# Tuning a minibinder against a YhcH/YjgK/YiaL family protein

The target was a YhcH/YjgK/YiaL family protein from Bacteroidales.

Target sequence: MVVDKFENLEKYASLNPLFAEAIKFLKTTDLNAQELGKIKLQGDDLVVNFSQTNPKTKEEAKLETHNRFIDIQIPLSGVEVMGYTPREDLPEAEYNADKDISFYHGLAESYIPVKPEMFVIFFPQDAHAPGVTPDGVKKVIVKVLV

Starting binder sequence: SVEGLRDALLDARFELAVLISDYEYGKREARARGINVPAELARLKAAFERQRGGMLGRIANVERQLAAAIRRAQ

A model of the two together, with the target as the first chain:
Amino acid sequence: MVVDKFENLEKYASLNPLFAEAIKFLKTTDLNAQELGKIKLQGDDLVVNFSQTNPKTKEEAKLETHNRFIDIQIPLSGVEVMGYTPREDLPEAEYNADKDISFYHGLAESYIPVKPEMFVIFFPQDAHAPGVTPDGVKKVIVKVLV
Amino acid sequence: SVEGLRDALLDARFELAVLISDYEYGKREARARGINVPAELARLKAAFERQRGGMLGRIANVERQLAAAIRRAQ
Repeated sequence: MVVDKFENLEKYASLNPLFAEAIKFLKTTDLNAQELGKIKLQGDDLVVNFSQTNPKTKEEAKLETHNRFIDIQIPLSGVEVMGYTPREDLPEAEYNADKDISFYHGLAESYIPVKPEMFVIFFPQDAHAPGVTPDGVKKVIVKVLV
Repeated sequence: SVEGLRDALLDARFELAVLISDYEYGKREARARGINVPAELARLKAAFERQRGGMLGRIANVERQLAAAIRRAQ
């Protein structure tokens, strides 16, 4: 898991072949002006999703993992608290291959407040519970093929 | 776009299906534990109803946008 300031995003470009293109998009696009929806930067291998979340408490946010994609997550309209648990600390769970997702019950081990000037990178070994906000948040998620 | 809105609708419906499944799981677990079951079921139902309301609202909004987008493409 990586949590850092947006200005440092380029420091992580070597972690995946598609990160350079993802980072270029994120740094050169007016993210706050984008309409909701998905943009395919490299077919299904690199997809950007702008979304609006509903309000959630920690108890309502579910822990999830992905096998095929890395998440770069940036809240745009306010602070989003994100839960984190190392995947190896969780029991095995059913994997939905069509959605590239597994869900887990219970609270995360840690909760991290992420500001609009920050980003988080979640790898397949990082279980995460996003969306903890009192009022919901506009956010961008970049899905990057492992 | 019509394709983008269809994808958003599928994602939202999947989230609703997950919420329903999680609620049914939570009720089974509460009954199995057998501790303060009426209060636990009431708590789970309240959380479920709140989240379901939000998700249904989002689905309805996407459905309206999709219908409008389909009409514009004709």

All structures and effects on binding were computed rather than measured, and reflect how a structure predictor judged each interface.

## 1. Q51H

Q51, on the binder's second helix, lay against target E60. Replacing it with histidine was predicted to diminish binding relative to the starting design. The variant could not be placed reliably on the target, so no contacts explained the loss, though a rigid ring may fit less easily here than a flexible side chain.

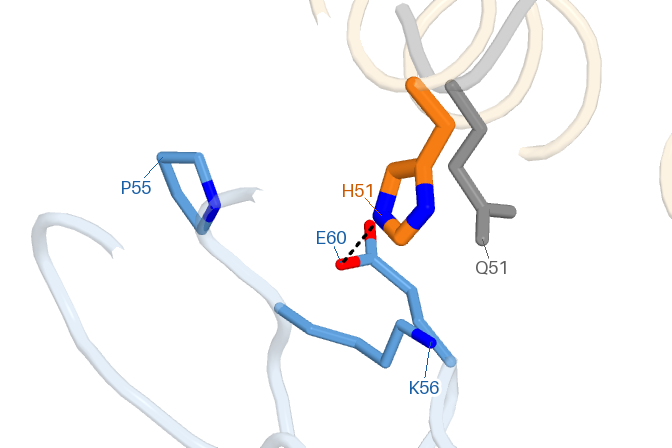
Q51H near target P55, K56 and E60, with the old side chain in gray, the new one in orange and target residues in blue. Each close-up shows one of several predicted models, with close polar atoms joined by dashes; only those that persist from model to model count as bonds in the text.

## 2. D11W

D11, on the binder's first helix, formed salt bridges with target K38 and K99. Tryptophan in its place ranked lower than the start. The bound arrangement became uncertain, plausibly because a bulky, uncharged ring cannot balance the positive charge of lysine.

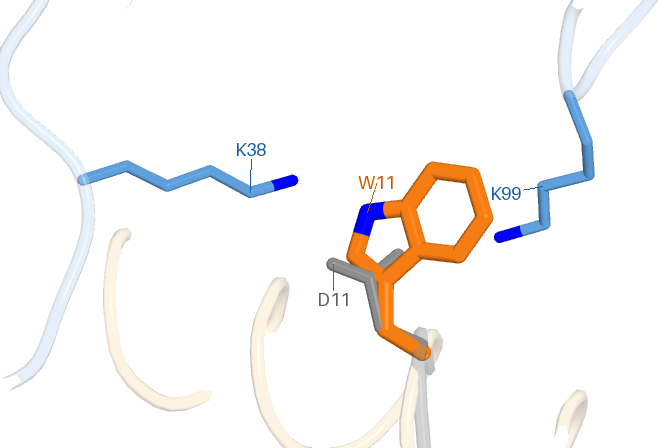
D11W laid onto the earlier design's pose, with target K38 and K99.

## 3. V18Y

Tyrosine replaced binder V18, which nestled against target K62 and F103 from the first helix. The substitution was expected to hurt, and the start remained the running best. No dependable complex emerged; the large ring may have needed more room than this site offered.

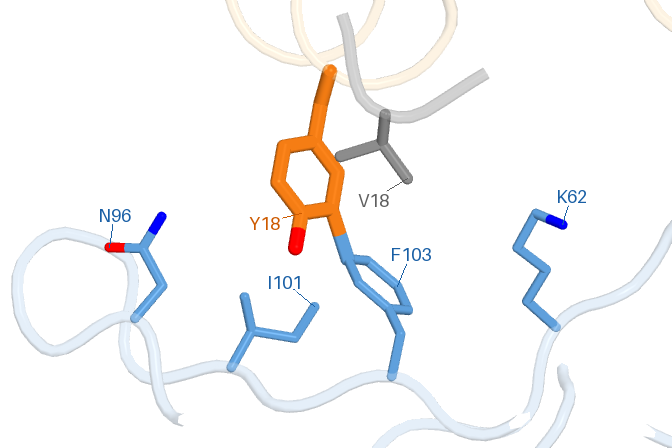
V18Y among target K62, N96, I101 and F103.

## 4. R58L

R58, on the binder's second helix, only grazed target Q52 and N54. A change to leucine was predicted to boost binding greatly. L58 settled against those same residues, suggesting that a compact, nonpolar group suited them better than a long, charged one. Even polar residues offer carbon atoms for such packing. This variant became the running best.

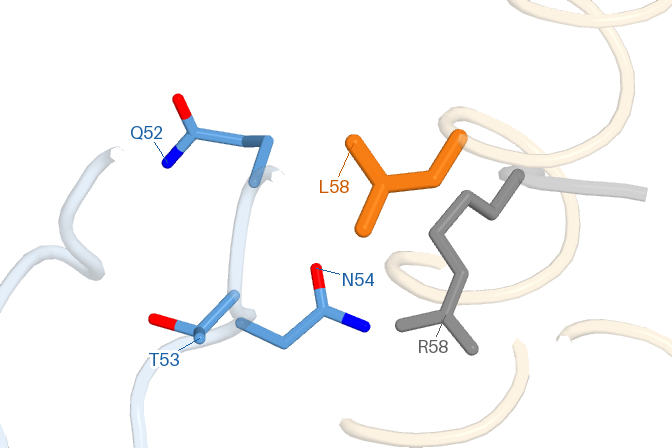
R58L beside target Q52, T53 and N54.

## 5. L10F/V18L

In the binder's first helix, L10 brushed target K99, while V18 rested on target K62 and F103. With phenylalanine at 10 and leucine at 18, the variant ranked far lower than the running best. Its placement was too uncertain to interpret. Added bulk was a possible cause, but this pair alone could not show which substitution was responsible.

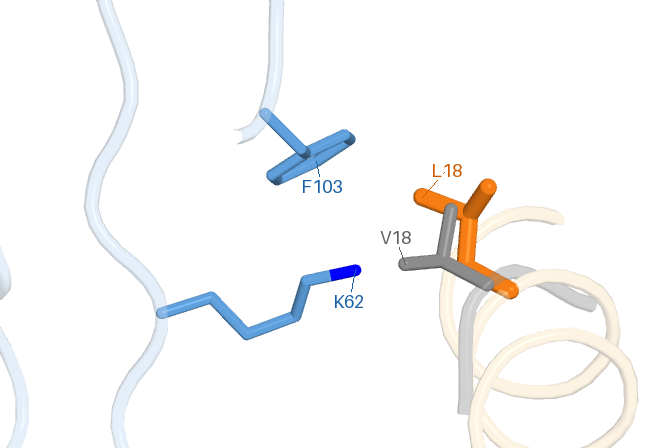
The V18L substitution with target K62 and F103.

## 6. D11F

Binder D11, still paired with target K38 and K99, was next changed to phenylalanine. This was predicted to be strongly deleterious. As with tryptophan, no trustworthy binding mode was found. Both results suggested that the site favors a small acidic residue, although neither separated the loss of charge from the gain in size.

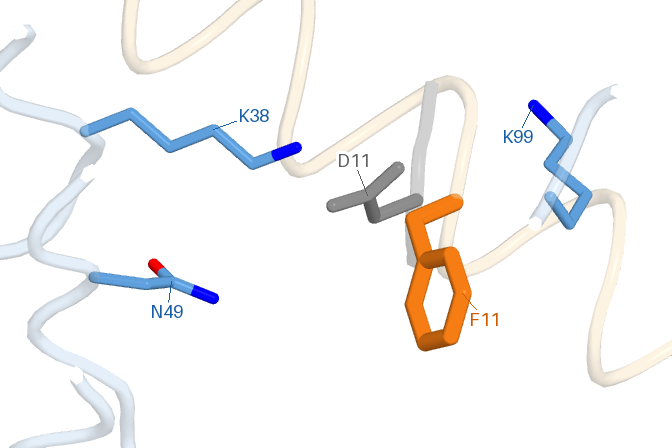
D11F near target K38, N49 and K99.

## 7. A47M

A47, on the binder's second helix, hardly reached target E60. Methionine there was expected to enhance affinity. The longer side chain lay along target E59 and E60, and binder R43 gained a salt bridge with E59. Filling space that alanine had left empty beside E60 probably contributed. The substitution was carried forward with R58L.

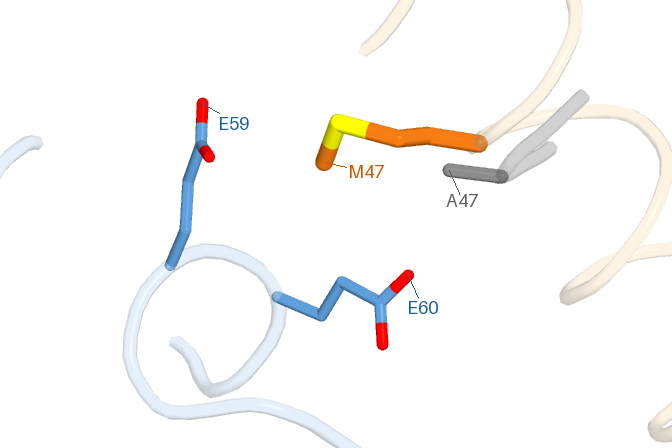
A47M alongside target E59 and E60.

## 8. A8L

Leucine replaced A8, a first-helix binder residue in faint contact with target G37. The change was predicted to be beneficial and joined the running best. L8 fitted against target L36 as well as G37. Because glycine has no side chain, it can leave an open patch of backbone, which leucine likely covered while meeting a hydrophobic neighbor.

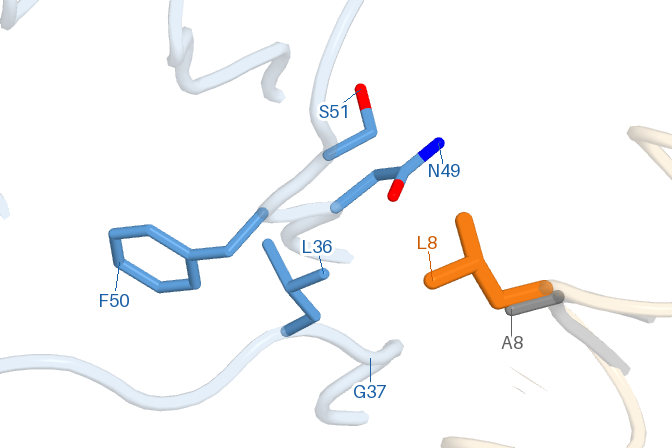
A8L with target L36, G37, N49, F50 and S51.

## 9. Y25E/G54N

Binder Y25, on the first helix, leaned on target H105, and binder G54, on the second, skimmed target N54. Changing them to glutamate and asparagine left the ranking about the same, so neither was kept. E25 had no lasting target contact. The new asparagine pressed against target N54 and P55, with a backbone hydrogen bond to the former. A loss and a gain may have cancelled, or both may have mattered little.

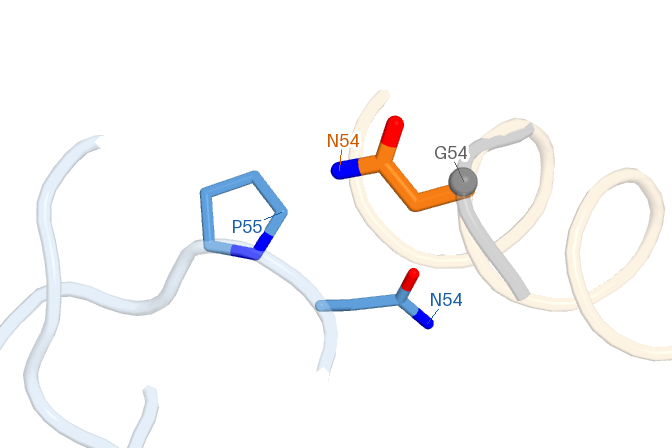
The binder's G54N substitution beside target N54 and P55.

## 10. L8V

Binder L8, which covered target L36 and G37, was shortened to valine. This was expected to reduce affinity. V8 retained the contact with G37 but lost L36, and a hydrogen bond between the backbones of binder G4 and target K38 disappeared. Like alanine, valine seemed to lack the reach this position called for.

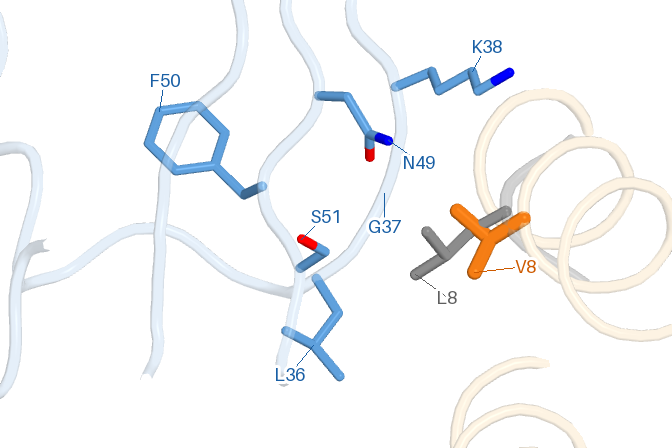
L8V with target L36, G37, K38, N49, F50 and S51.

## 11. L5M

Near the beginning of the binder's first helix, L5 made only glancing contact with target L36 and G37. Methionine was predicted to be neutral here and was not adopted. M5 lay against target E35 instead, apparently an exchange of one modest contact for another.

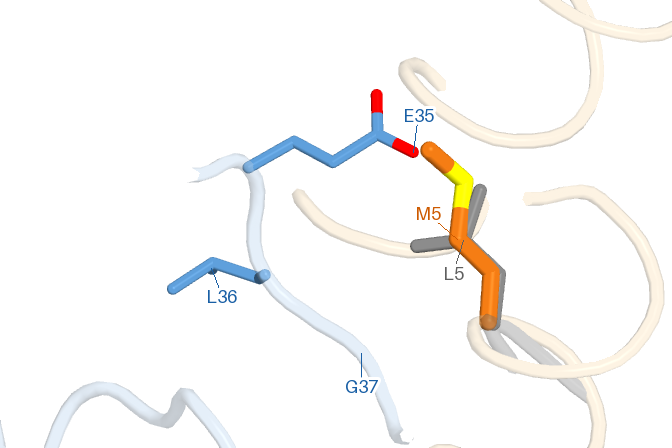
L5M near target E35, L36 and G37.

## 12. A12Y/M55Q

Binder A12, on the first helix, had no consistent partner on the target, and M55, on the second, just reached target N54. The variant with tyrosine and glutamine at these positions ranked higher and became the running best. Y12 rested on target S51 and hydrogen-bonded to the backbone of target Q52, while Q55 hydrogen-bonded to target N54. Both additions looked suited to this polar stretch, but their contributions could not be separated here.

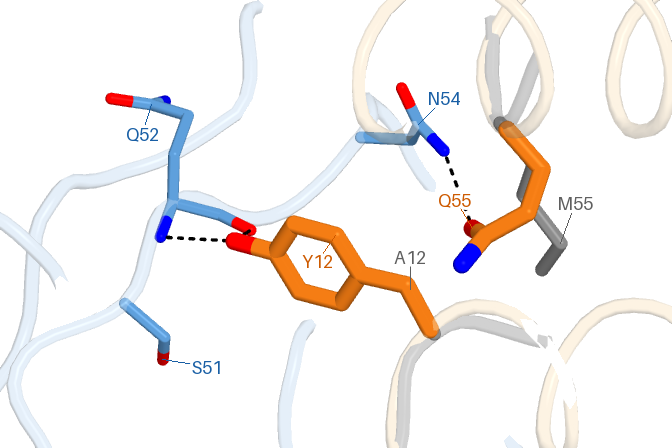
A12Y/M55Q with target S51, Q52 and N54.

## 13. L10M

Methionine replaced binder L10, which sat at the fringe of target K99. No appreciable change in binding was predicted, and leucine stayed. M10 remained just as peripheral, which probably explained the result. Elsewhere, target E35 lost a salt bridge with binder R72 and gained a hydrogen bond from the backbone of binder S1.

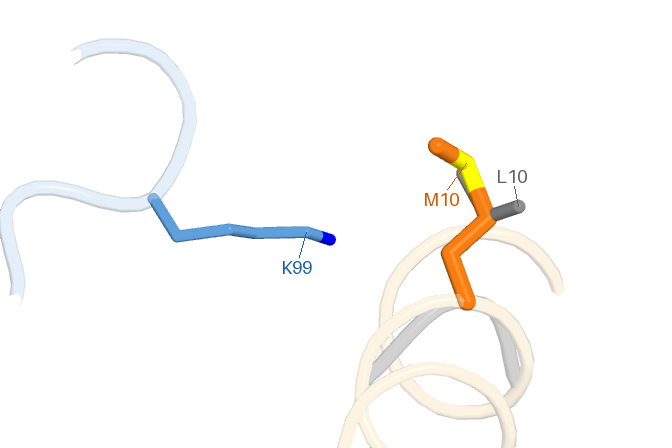
L10M beside target K99.

## 14. L5V/L8N

In the running best, binder L5 now lay against target L36, and L8 spanned target L36 and G37. Substituting valine and asparagine was predicted to diminish binding. V5 scarcely met L36, and N8 kept only G37. Binder D11 regained a lapsed salt bridge with target K99, and binder Q65 hydrogen-bonded to the L36 backbone, but these did not compensate. Reduced hydrophobic cover of L36 was the likely cause, as with L8V, though either substitution could have contributed.

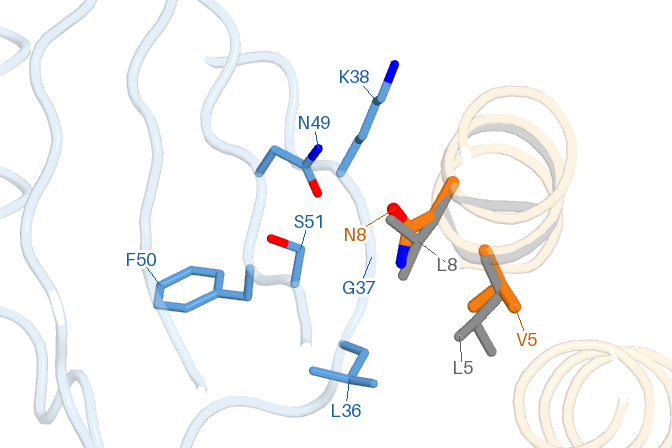
L5V/L8N with target L36, G37, K38, N49, F50 and S51.

## 15. Q51R

Binder Q51, still resting on target E60, was changed to arginine. The variant ranked about level with the running best and was set aside. R51 kept that contact and hydrogen-bonded to the E60 backbone, but its positive charge came close to target K56, perhaps offsetting the gain. Target E35 again traded binder R72 for the backbone of S1.

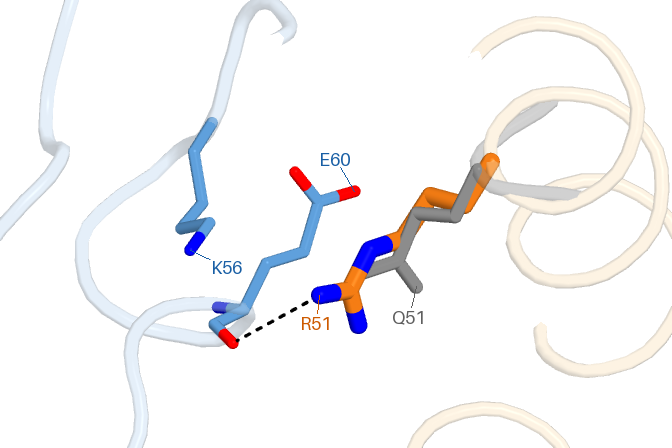
Q51R near target K56 and E60.

## 16. Y25F

Phenylalanine replaced binder Y25, removing the hydroxyl from the ring that met target H105. This was expected neither to help nor to hurt, and tyrosine was retained. F25 held the same contact, suggesting that the hydroxyl added little. The salt bridge between binder R72 and target E35 vanished once more without evident cost.

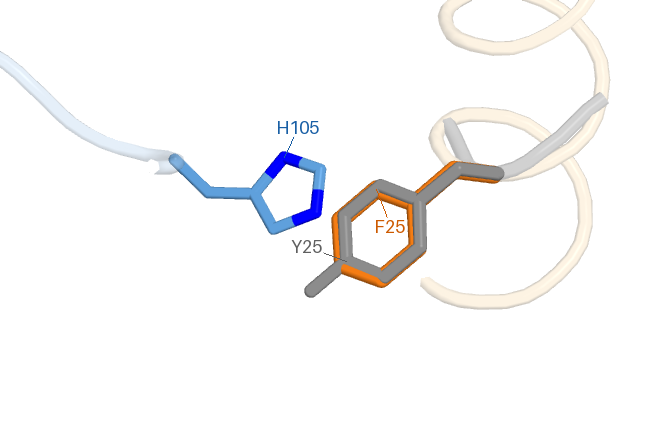
Y25F next to target H105.

## 17. V18L

Binder V18, in contact with target K62 and F103, was changed to leucine, this time alone. The substitution was predicted to be neutral and was not kept. L18 stayed against F103 but no longer engaged K62, so a slightly larger aliphatic group appeared tolerable. That pointed to L10F as the likelier problem in variant 5, although the binder had changed elsewhere since then.

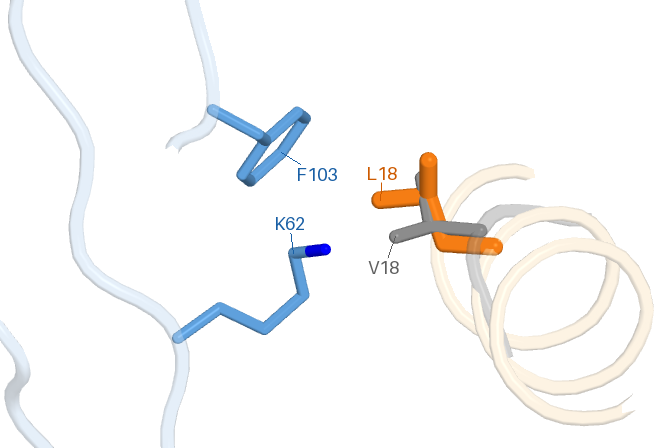
V18L with target K62 and F103.

## 18. M47V/Q55M

Binder M47 lay along target E59 and E60, and Q55 hydrogen-bonded to target N54. Valine at 47 with methionine restored at 55 left predicted affinity essentially unchanged, so the running best stood. V47 contacted only E60, and M55 leaned on N54. Binder R43 lost its salt bridge with target E59, and binder Y12 slipped off target S51. In return, binder E15 paired with target K56, and binder Q51 hydrogen-bonded to target E60 and, through its backbone, to N54. These rearrangements may have balanced out.

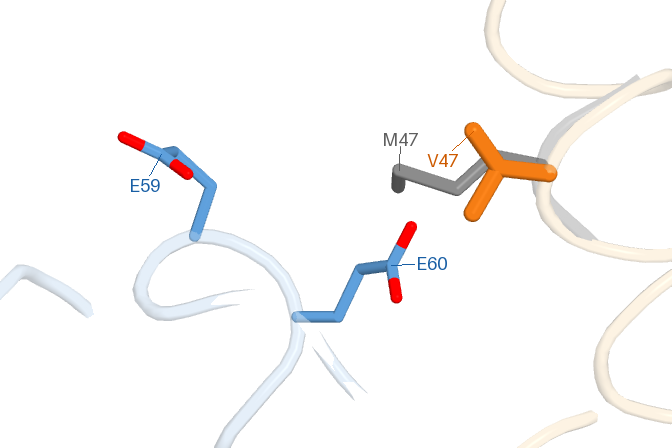
The M47V substitution beside target E59 and E60.

## 19. Q55Y

Tyrosine replaced binder Q55, the hydrogen-bonding partner of target N54. It ranked about the same and was not carried forward. Y55 lay against N54 and hydrogen-bonded to target K56, while the backbone of binder Q51 bonded to N54. Packing was lost between binder Y12 and target S51, and between binder L58 and target T53. The tolerance at position 55 hinted that Y12 drove the gain in variant 12, though A12Y was never tested alone.

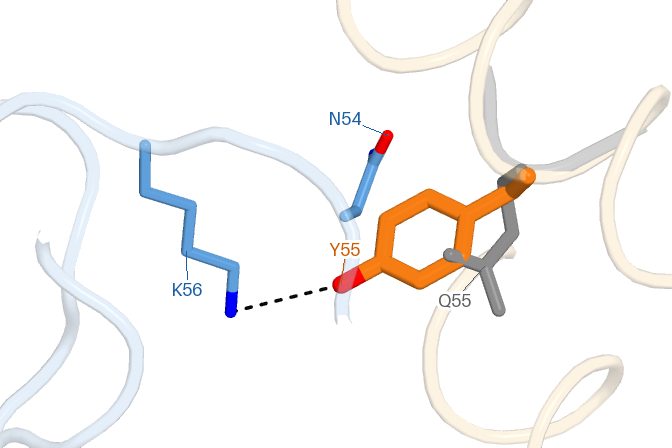
Q55Y near target N54 and K56.

## The best design and what the target favors

Variant 12 was the overall best. It carried A8L/A12Y/A47M/M55Q/R58L, had a confidently modelled interface and ranked far higher than the start.

Final binder sequence: SVEGLRDLLLDYRFELAVLISDYEYGKREARARGINVPAELARLKAMFERQRGGQLGLIANVERQLAAAIRRAQ

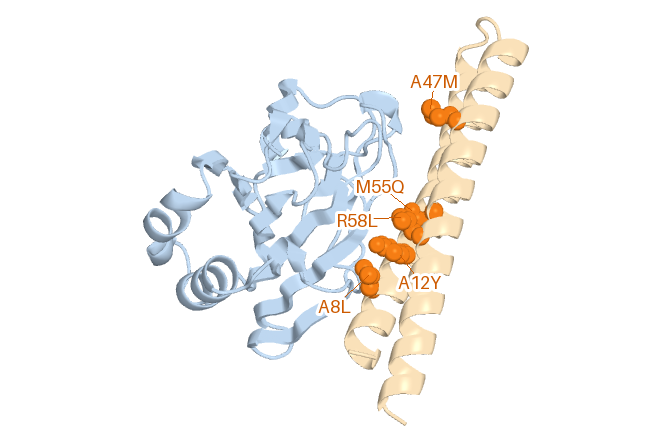
The whole final complex, with the target in pale blue, the binder in pale orange and side chains that differ from the start as orange spheres.

On the binder's first helix, the predictions favored leucine at 8, long enough to cover target L36 and G37, and aspartate at 11, paired with target K38. Tyrosine at 12 probably helped, perhaps through its hydrogen bond to the target Q52 backbone. Position 18 suited valine or leucine against target F103, and position 25 accepted tyrosine or phenylalanine against target H105. Binder F14 contacted target K99, I101 and F103, and binder D22 paired with target K62, but neither was varied.

On the second helix, the largest predicted gain came from leucine at 58, against target Q52, T53 and N54. Methionine was preferred to alanine at 47, beside target E60, which also paired with the unvaried binder R50. Position 51 accepted flexible glutamine or arginine, and position 55 was permissive.

The predictions argued against shorter side chains at binder position 8, aromatic rings at 11, tyrosine at 18, histidine at 51, arginine at 58 and probably phenylalanine at 10. Extra polar contacts often left the ranking unchanged. The clearest predicted gains came from turning marginal contacts into close packing with nonpolar side chains, while leaving the binder's D11 in place.